The target is an unannotated protein from an Actinomycetes bacterium.

Target sequence: MFVTSVDVHNLSAISEVRSVLEIQAAGLAAQRANAQDQIITNALIAEIDAIKGELNMAKLIGLDQRIHRHIYRATHNHFLETSLEQYYGHALRIWFMALNRVEDLSEAIIEHRALLIAIRDNKVEAAEKAMRDHMEGFEASIRKSF

Starting minibinder: SRPSLQERMEFFQQIVDNADPEERADVLNFLRHVIGFLEELLASGKYSEGEREEIRELIAFVESLVERLRR

Computed backbone of the complex, before any changes:
């Protein structure tokens, strides 16, 4: 199809930068989320808990985007938020090109539950670890797809 | 395995057809990223003319879906 081995390499290189920033964002969100942020955190956890058996890809795509935007906003660092929004756009491209099954997106969304709980509970190291594990899984998934 | 052109078009069609009003903005954002990526592939110069024709067809299709959602 359209993605070459060179394109996969370039997208993987972008993901390396994204991984560092995402892990930092998870930790900062856990450190800096205010009471208003945590209302949104709890609402997102509830949405994740409600997706069992969800087959509507539009709902899953929307939820994944809202989870990531929330985490970036909760860092309260505009430059980090803006940078990660750009890198997240590249992740959407990779996800679409490599993994486009509803089950894979659903599983990735469920992985964010532990991260959001760590953010809710202000557990910086747990949030960083949850994000690191997620990003490592994402990188492994890219390599398997190509 | 890599999806065919028609499989990719059906994938996007189903996402748009199943989008409720509250998902519309998020689906639009996703589709715009897809178009941007496809345009980068087209501009890269790495693809055969046949592959470029398929990329253009997919871009046109996704653009039509974006227009439907903006209404």
């Amino acid at each position: 199809m359209f993605v070459t081995s060179v394109d996969v390499h370039n997208l993987s290189a972008i993901s390396e930068v994204r991984s560092v920033l995402e892990i930092q964002a998870a930790g900062l969100a856990a450190q800096r989320a205010n009471a208003q942020d945590q209302i949104i955190t709890n609402a997102l956890i509830a949405e994740i808990d409600a997706i069992k058996g969800e087959l509507n890809m539009a709902k899953l795509i929307g939820l994944d985007q809202r989870i990531h935007r929330h985490i970036y906003r909760a860092t309260h660092n505009h430059f980090l938020e803006t940078s990660l929004e750009q890198y997240y756009g590249h992740a959407l491209r990779i996800w679409f090109m490599a993994l486009n099954r509803v089950e894979d997106l659903s599983e990735a969304i469920i992985e964010h539950r532990a991260l959001l709980i760590a953010i809710r509970d202000n557990k910086v190291e747990a949030a960083e670890k949850a994000m690191r594990d997620h990003m490592e899984g994402f990188e492994a998934s890219i390599r398997k797809s190509f | 395995s890599r999806p065919s052109l028609q499989e990719r078009m059906e994938f996007f069609q189903q996402i748009v057809d199943n989008a409720d009003p509250e998902e519309r903005a998020d689906v639009l954002n996703f589709l715009r990223h897809v178009i941007g990526f496809l345009e980068e592939l087209l501009a890269s110069g790495k693809y055969s003319e046949g592959e470029r024709e398929e990329i253009r067809e997919l871009i046109a299709f996704v653009e039509s879906l974006v227009e439907r959602l903006r209404r």

Every structure and binding change described here is a computed prediction, not an experimental observation.

Problem: The binder's E23 lies against target A58 and K59, and its F37 against target V3, R93 and M97. How does the E23D/F37L mutant compare with the starting design?

Solution: Predicted affinity is much lower, and the starting design remains the incumbent. The mutant cannot be placed reliably on the target. Leucine may fill the ring's space poorly, but either mutation could be responsible.

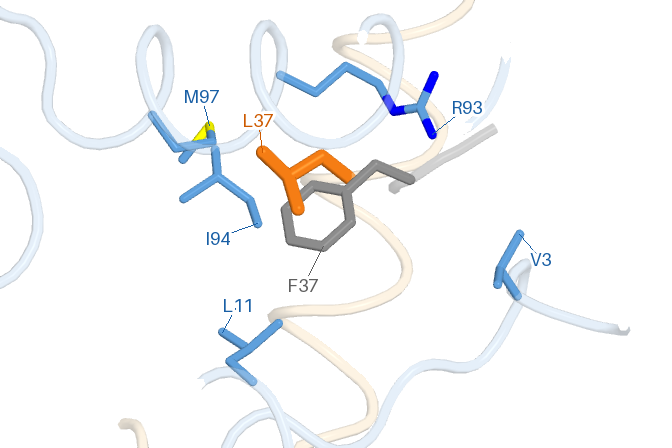
F37L near target V3, R93 and M97, with the old side chain gray, the new one orange and target residues blue. These views use one predicted model apiece and draw its polar contacts as dashes; only those that persist from model to model count as bonds in the text.

Problem: Binder F30 rests on target I61, L92 and F96. What does F30W do?

Solution: It is predicted to be deleterious and is dropped. No dependable complex emerges, perhaps because tryptophan is too bulky for this hydrophobic patch.

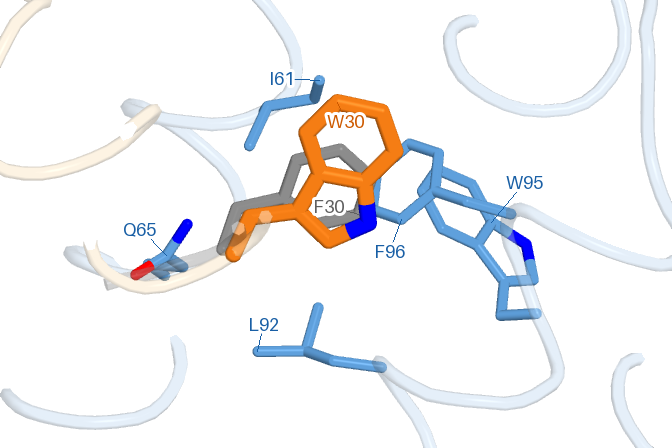
F30W among target I61, L92, W95 and F96.

Problem: Binder E51, in the third helix, only grazes target M1 and F2. What follows from E51K?

Solution: The mutant is a poorer predicted binder, with an uncertain position, and is discarded. Such faint contacts do not explain the loss.

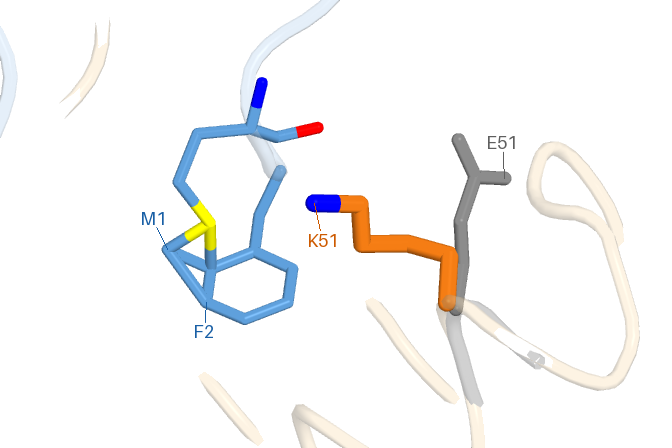
E51K, overlaid on the earlier pose, beside target M1 and F2.

Problem: Binder F12 contacts target F96, while binder L38 brushes target M97. How does F12Y/L38N fare?

Solution: The pair is expected to hurt badly, so the incumbent stays. The binding arrangement is unresolved. Both mutations add polarity to hydrophobic positions, which may disturb the interface or the binder's own core.

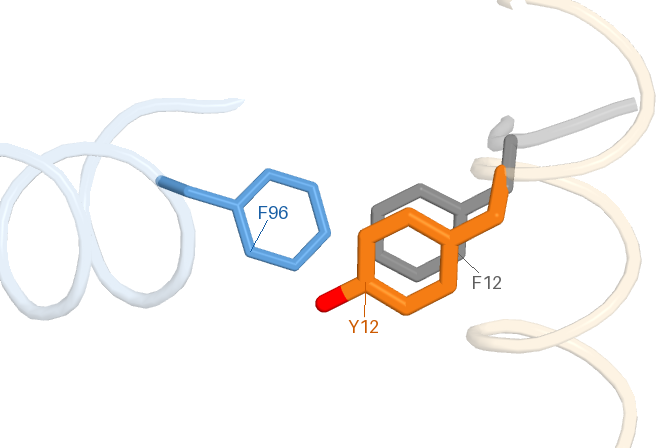
F12Y beside target F96.

Problem: Binder H33 touches target G89 and hydrogen-bonds through its backbone to target R93; binder L38 is still at the fringe of target M97. What about H33F/L38W?

Solution: Predicted affinity is far lower, and neither mutation is kept. With no trustworthy complex to inspect, crowding by the larger rings is only a guess.

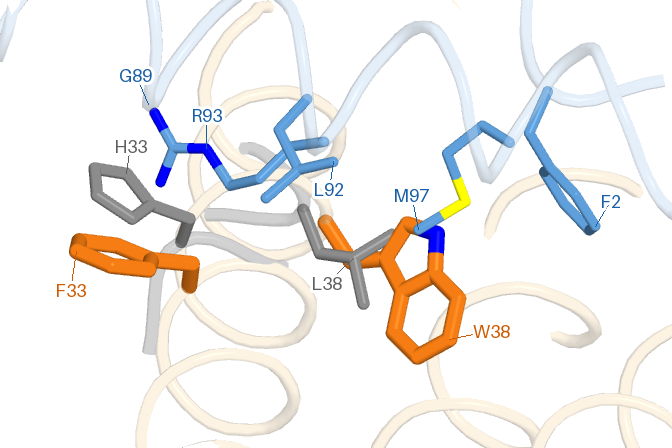
H33F and L38W with target G89, L92, R93 and M97.

Problem: Binder D26 touches target G62, forms a salt bridge with R69 and hydrogen-bonds through its backbone to Q65. What is the effect of D26G?

Solution: It is predicted to be beneficial and becomes the incumbent. Only the backbone bond survives at this position. Elsewhere, binder F37 gains target F96, while other contacts, including the bridge from binder D20 to target K59, disappear. The helix may settle differently, though the contacts offer no clear explanation.

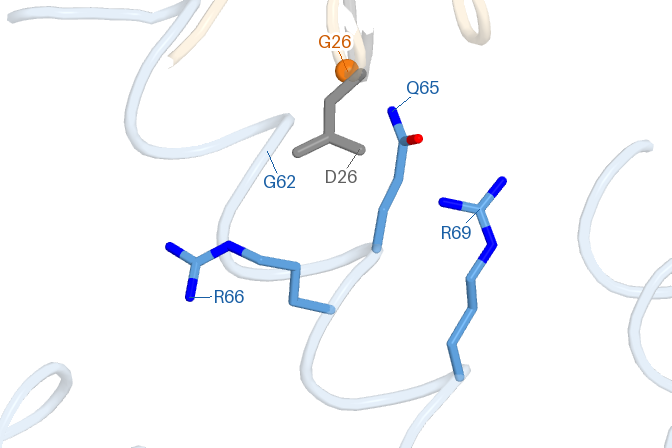
D26G facing target G62, Q65, R66 and R69.

Problem: Binder N29 hydrogen-bonds to target Q65, and binder F30 now contacts target I61, L92, W95 and F96. How does N29M/F30G compare?

Solution: It is a poorer predicted binder and is set aside. Its placement is unreliable. Losing the ring probably leaves a hydrophobic gap, although the loss of asparagine's polar group could also matter.

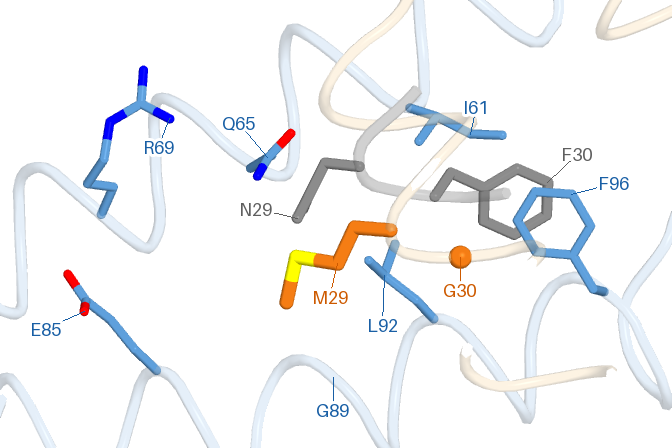
N29M and F30G near target I61, Q65, L92 and F96.

Problem: Binder F37 sits against target R93, F96 and M97, and binder L41 just reaches target F2. What happens with F37I/L41I?

Solution: Predicted affinity is lower, leaving the incumbent in place. No clear binding mode is found. Isoleucine branches close to the backbone and may fit this helix poorly at either position.

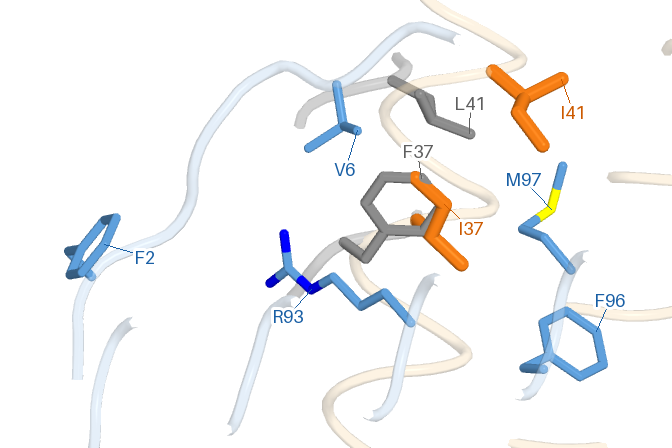
F37I and L41I with target F2, R93, F96 and M97.

Problem: Binder F30 still covers target I61, L92, W95 and F96. What does F30Q do?

Solution: It is predicted to be strongly deleterious and is rejected. The complex is poorly defined, plausibly because a polar amide cannot replace a ring among hydrophobic neighbors. Together with F30W, this suggests that both shape and polarity matter here.

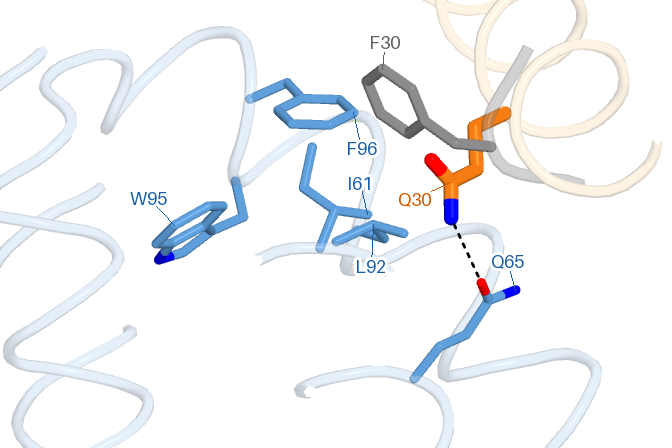
F30Q among target I61, L92, W95 and F96.

Problem: Binder F12 leans on target F96, whereas binder S64 has no lasting target contact. How does F12V/S64G fare?

Solution: This is a much better predicted binder, and both mutations are carried forward. V12 still touches target F96, and G64 stays off the interface. Binder R8, F11 and K46 gain target L99, F96 and V6, respectively, while binder F11 and F30 lose target W95. A smaller hydrophobic residue may let the first helix seat better, but valine's contribution is not isolated.

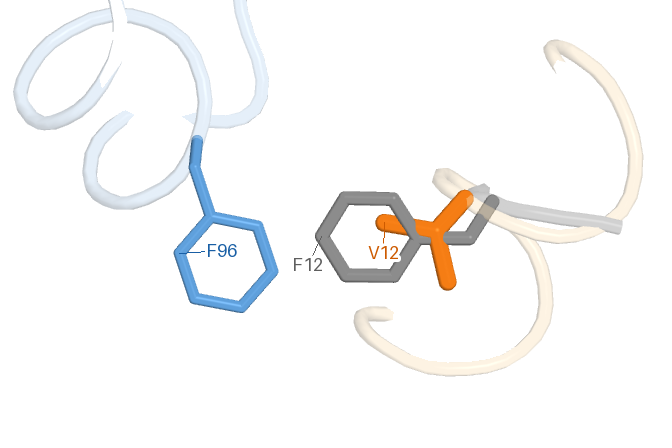
F12V beside target F96.

Problem: Binder F30 contacts target I61, L92 and F96, and binder E40 forms a salt bridge with target R93. What follows from F30S/E40Y?

Solution: The combination is expected to hurt greatly and is abandoned. It yields no convincing complex. Removing both a hydrophobic anchor and a charge pair is the likely cause.

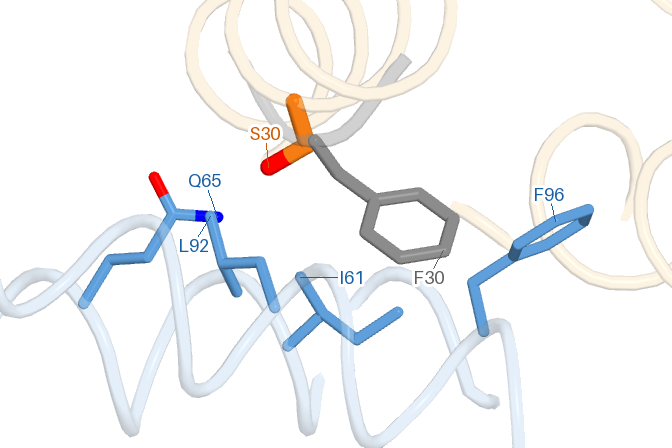
F30S, overlaid on the earlier pose, near target I61, L92 and F96.

Problem: Binder N29 hydrogen-bonds to target Q65. What is the effect of N29K?

Solution: Predicted affinity is much lower, so asparagine stays. Lysine forms a salt bridge with target E85 and touches L92, but gives up Q65. Binder R8 also loses contacts with target M97 and L99, and binder L41 with target F2. The new bridge apparently cannot repay these losses.

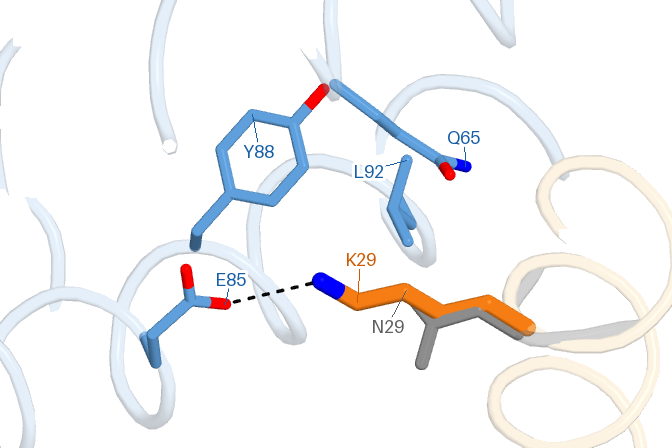
N29K with target Q65, E85, Y88 and L92.

Problem: Binder R8 touches target F2, F96 and L99 and hydrogen-bonds to the backbone of F96 and M97. Binder F30 rests on target I61, L92 and F96. How does R8W/F30L compare?

Solution: It is a far poorer predicted binder and is not retained. L30 keeps the same partners, while W8 touches target M1, F96 and M97 without the hydrogen bonds. Losing those bonds may be costly, though leucine could also fill its site less well.

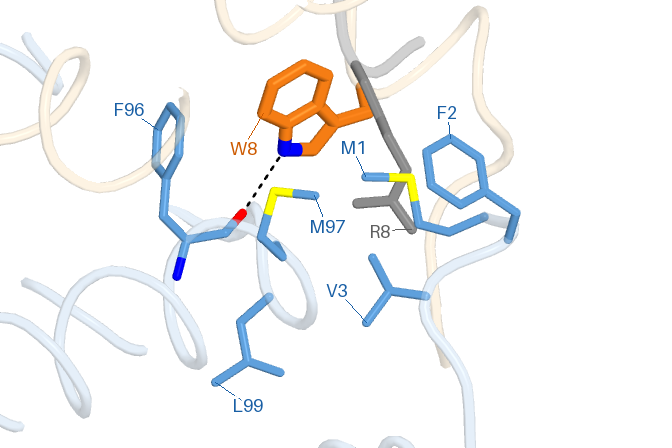
R8W near target M1, F96, M97 and L99.

Problem: Binder G26 has its backbone bond to target Q65. Binder Y47 touches target F2 and T4 and hydrogen-bonds to D7 and the F2 backbone. What about G26H/Y47L?

Solution: The pair is predicted to be neutral, and the incumbent stands. H26 keeps the bond and adds packing against target G62, Q65 and R66, while L47 makes no stable contact. A gain may offset a loss, or both may matter little.

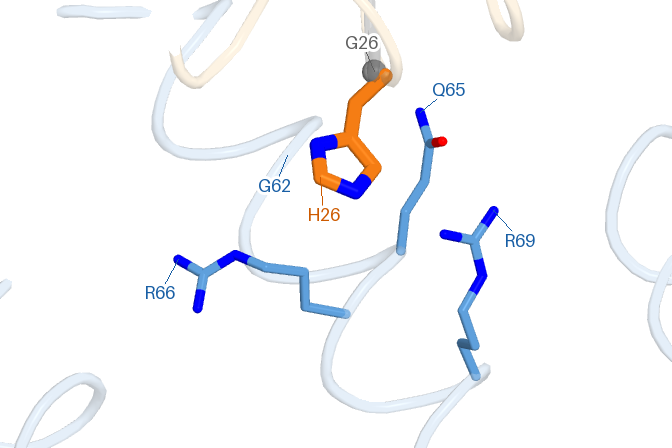
G26H facing target G62, Q65, R66 and R69.

Problem: Binder E22 has no persistent partner on the target. What does E22M do?

Solution: Predicted affinity is essentially unchanged, and glutamate stays. Methionine finds no partner either, which probably explains the indifference, although binder F11 loses target M57.

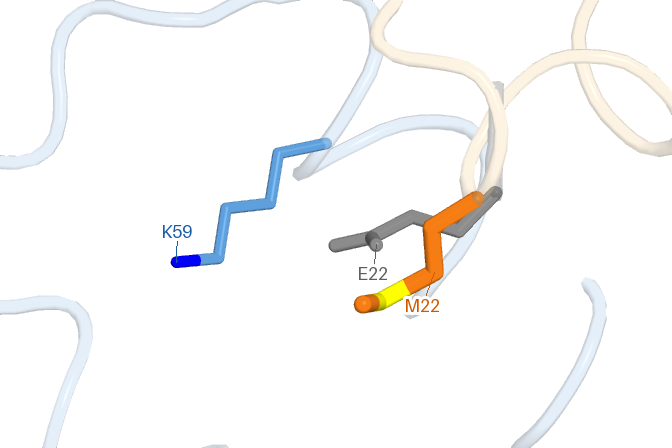
E22M near target K59.

Problem: Binder E23 lies against target A58 and K59, and binder K46 against target V6. How does E23D/K46R fare?

Solution: The pair is expected to help, and this mutant becomes the incumbent. Both residues keep their contacts and add salt bridges, D23 to target K59 and R46 to target D7. The charges are unchanged, so better geometry is the likely reason, though credit cannot be divided. This also casts suspicion on F37L in the first mutant, albeit in a different background.

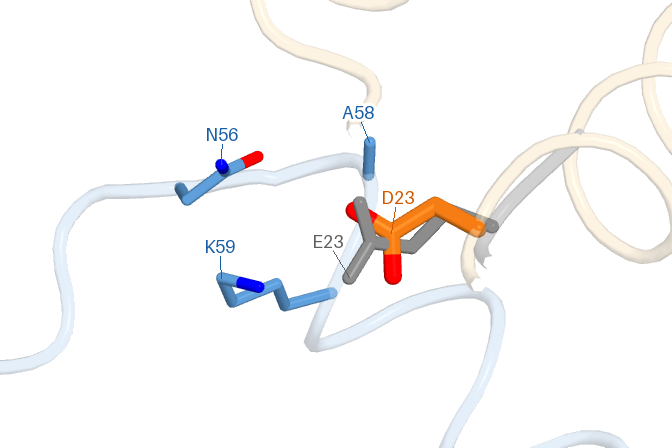
E23D with target N56, A58 and K59.

Problem: Binder F37 contacts target R93 and M97, while binder R46 touches target V6 and pairs with D7. What follows from F37M/R46M?

Solution: The mutant is predicted to be about neutral and is not adopted. M37 keeps both partners and adds target F96. M46 disengages, and binder D23 loses its bridge to target K59. Flexible methionine may substitute for the ring better than branched side chains do, but each was tried alongside another mutation.

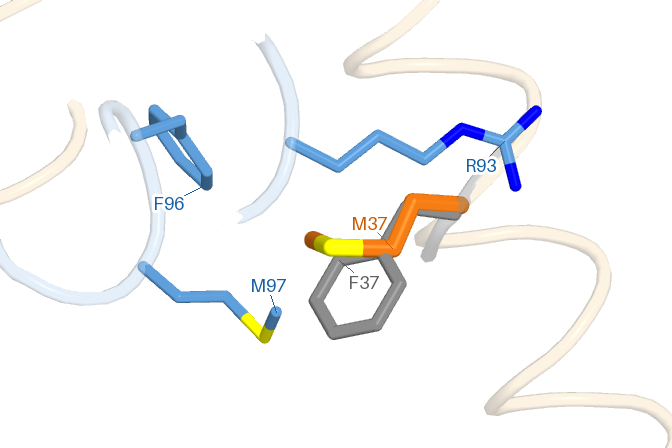
F37M against target R93, F96 and M97.

Problem: Binder H33 now touches target G89 and L92. What is the effect of H33Q?

Solution: Predicted affinity is higher, and the mutation is kept. Glutamine preserves that packing and hydrogen-bonds to target R93 through both side chain and backbone. Its flexible amide probably suits this polar edge of the hydrophobic patch. The binder's N-terminal contacts also rearrange around target M1 to V3.

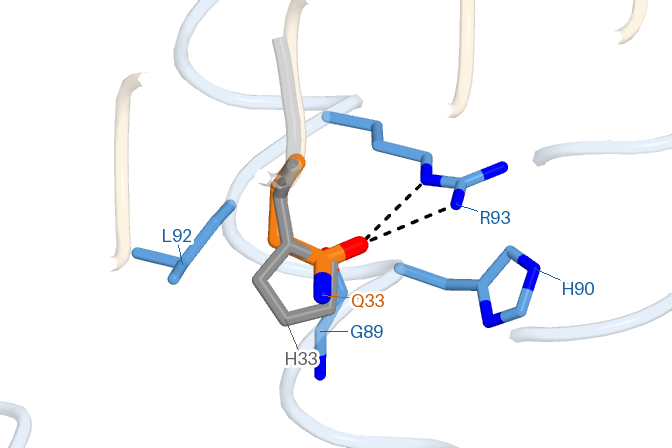
H33Q with target G89, H90, L92 and R93.

This last incumbent is the best design overall and a far better predicted binder than the start. It carries F12V, E23D, D26G, H33Q, K46R and S64G.

Final sequence: SRPSLQERMEFVQQIVDNADPEDRAGVLNFLRQVIGFLEELLASGRYSEGEREEIRELIAFVEGLVERLRR

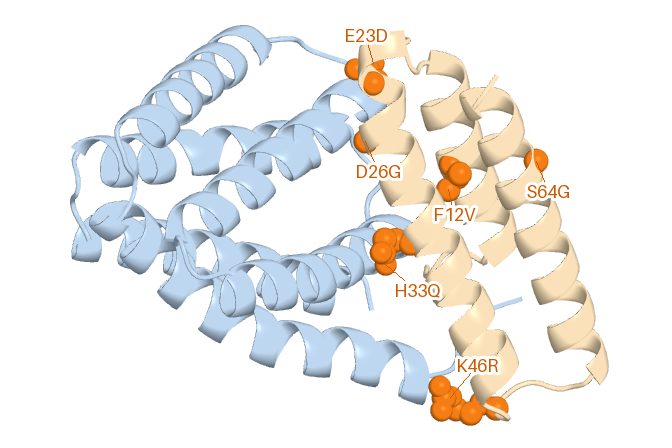
The final complex, with the target pale blue, the binder pale orange and the changed side chains as orange spheres.

The predictions favor hydrophobic coverage of target L92, F96 and M97, with phenylalanine at binder 30, phenylalanine or possibly methionine at 37, and valine at 12 (tested only with S64G). Binder F11 and I15 extend this surface toward target M57, A58 and I61.

Around it, they favor well-placed polar groups: binder R8 for the target backbone near F96, N29 for target Q65, and Q33 and E40 for target R93. Binder D23 and R46, favored as a pair, complement target K59 and D7. Binder 26 does better as glycine than as aspartate, despite the lost salt bridge.

The predictions disfavor replacing binder F30, placing lysine at 29 or 51 and, less certainly, introducing branched side chains at 37 or replacing R8 or L38.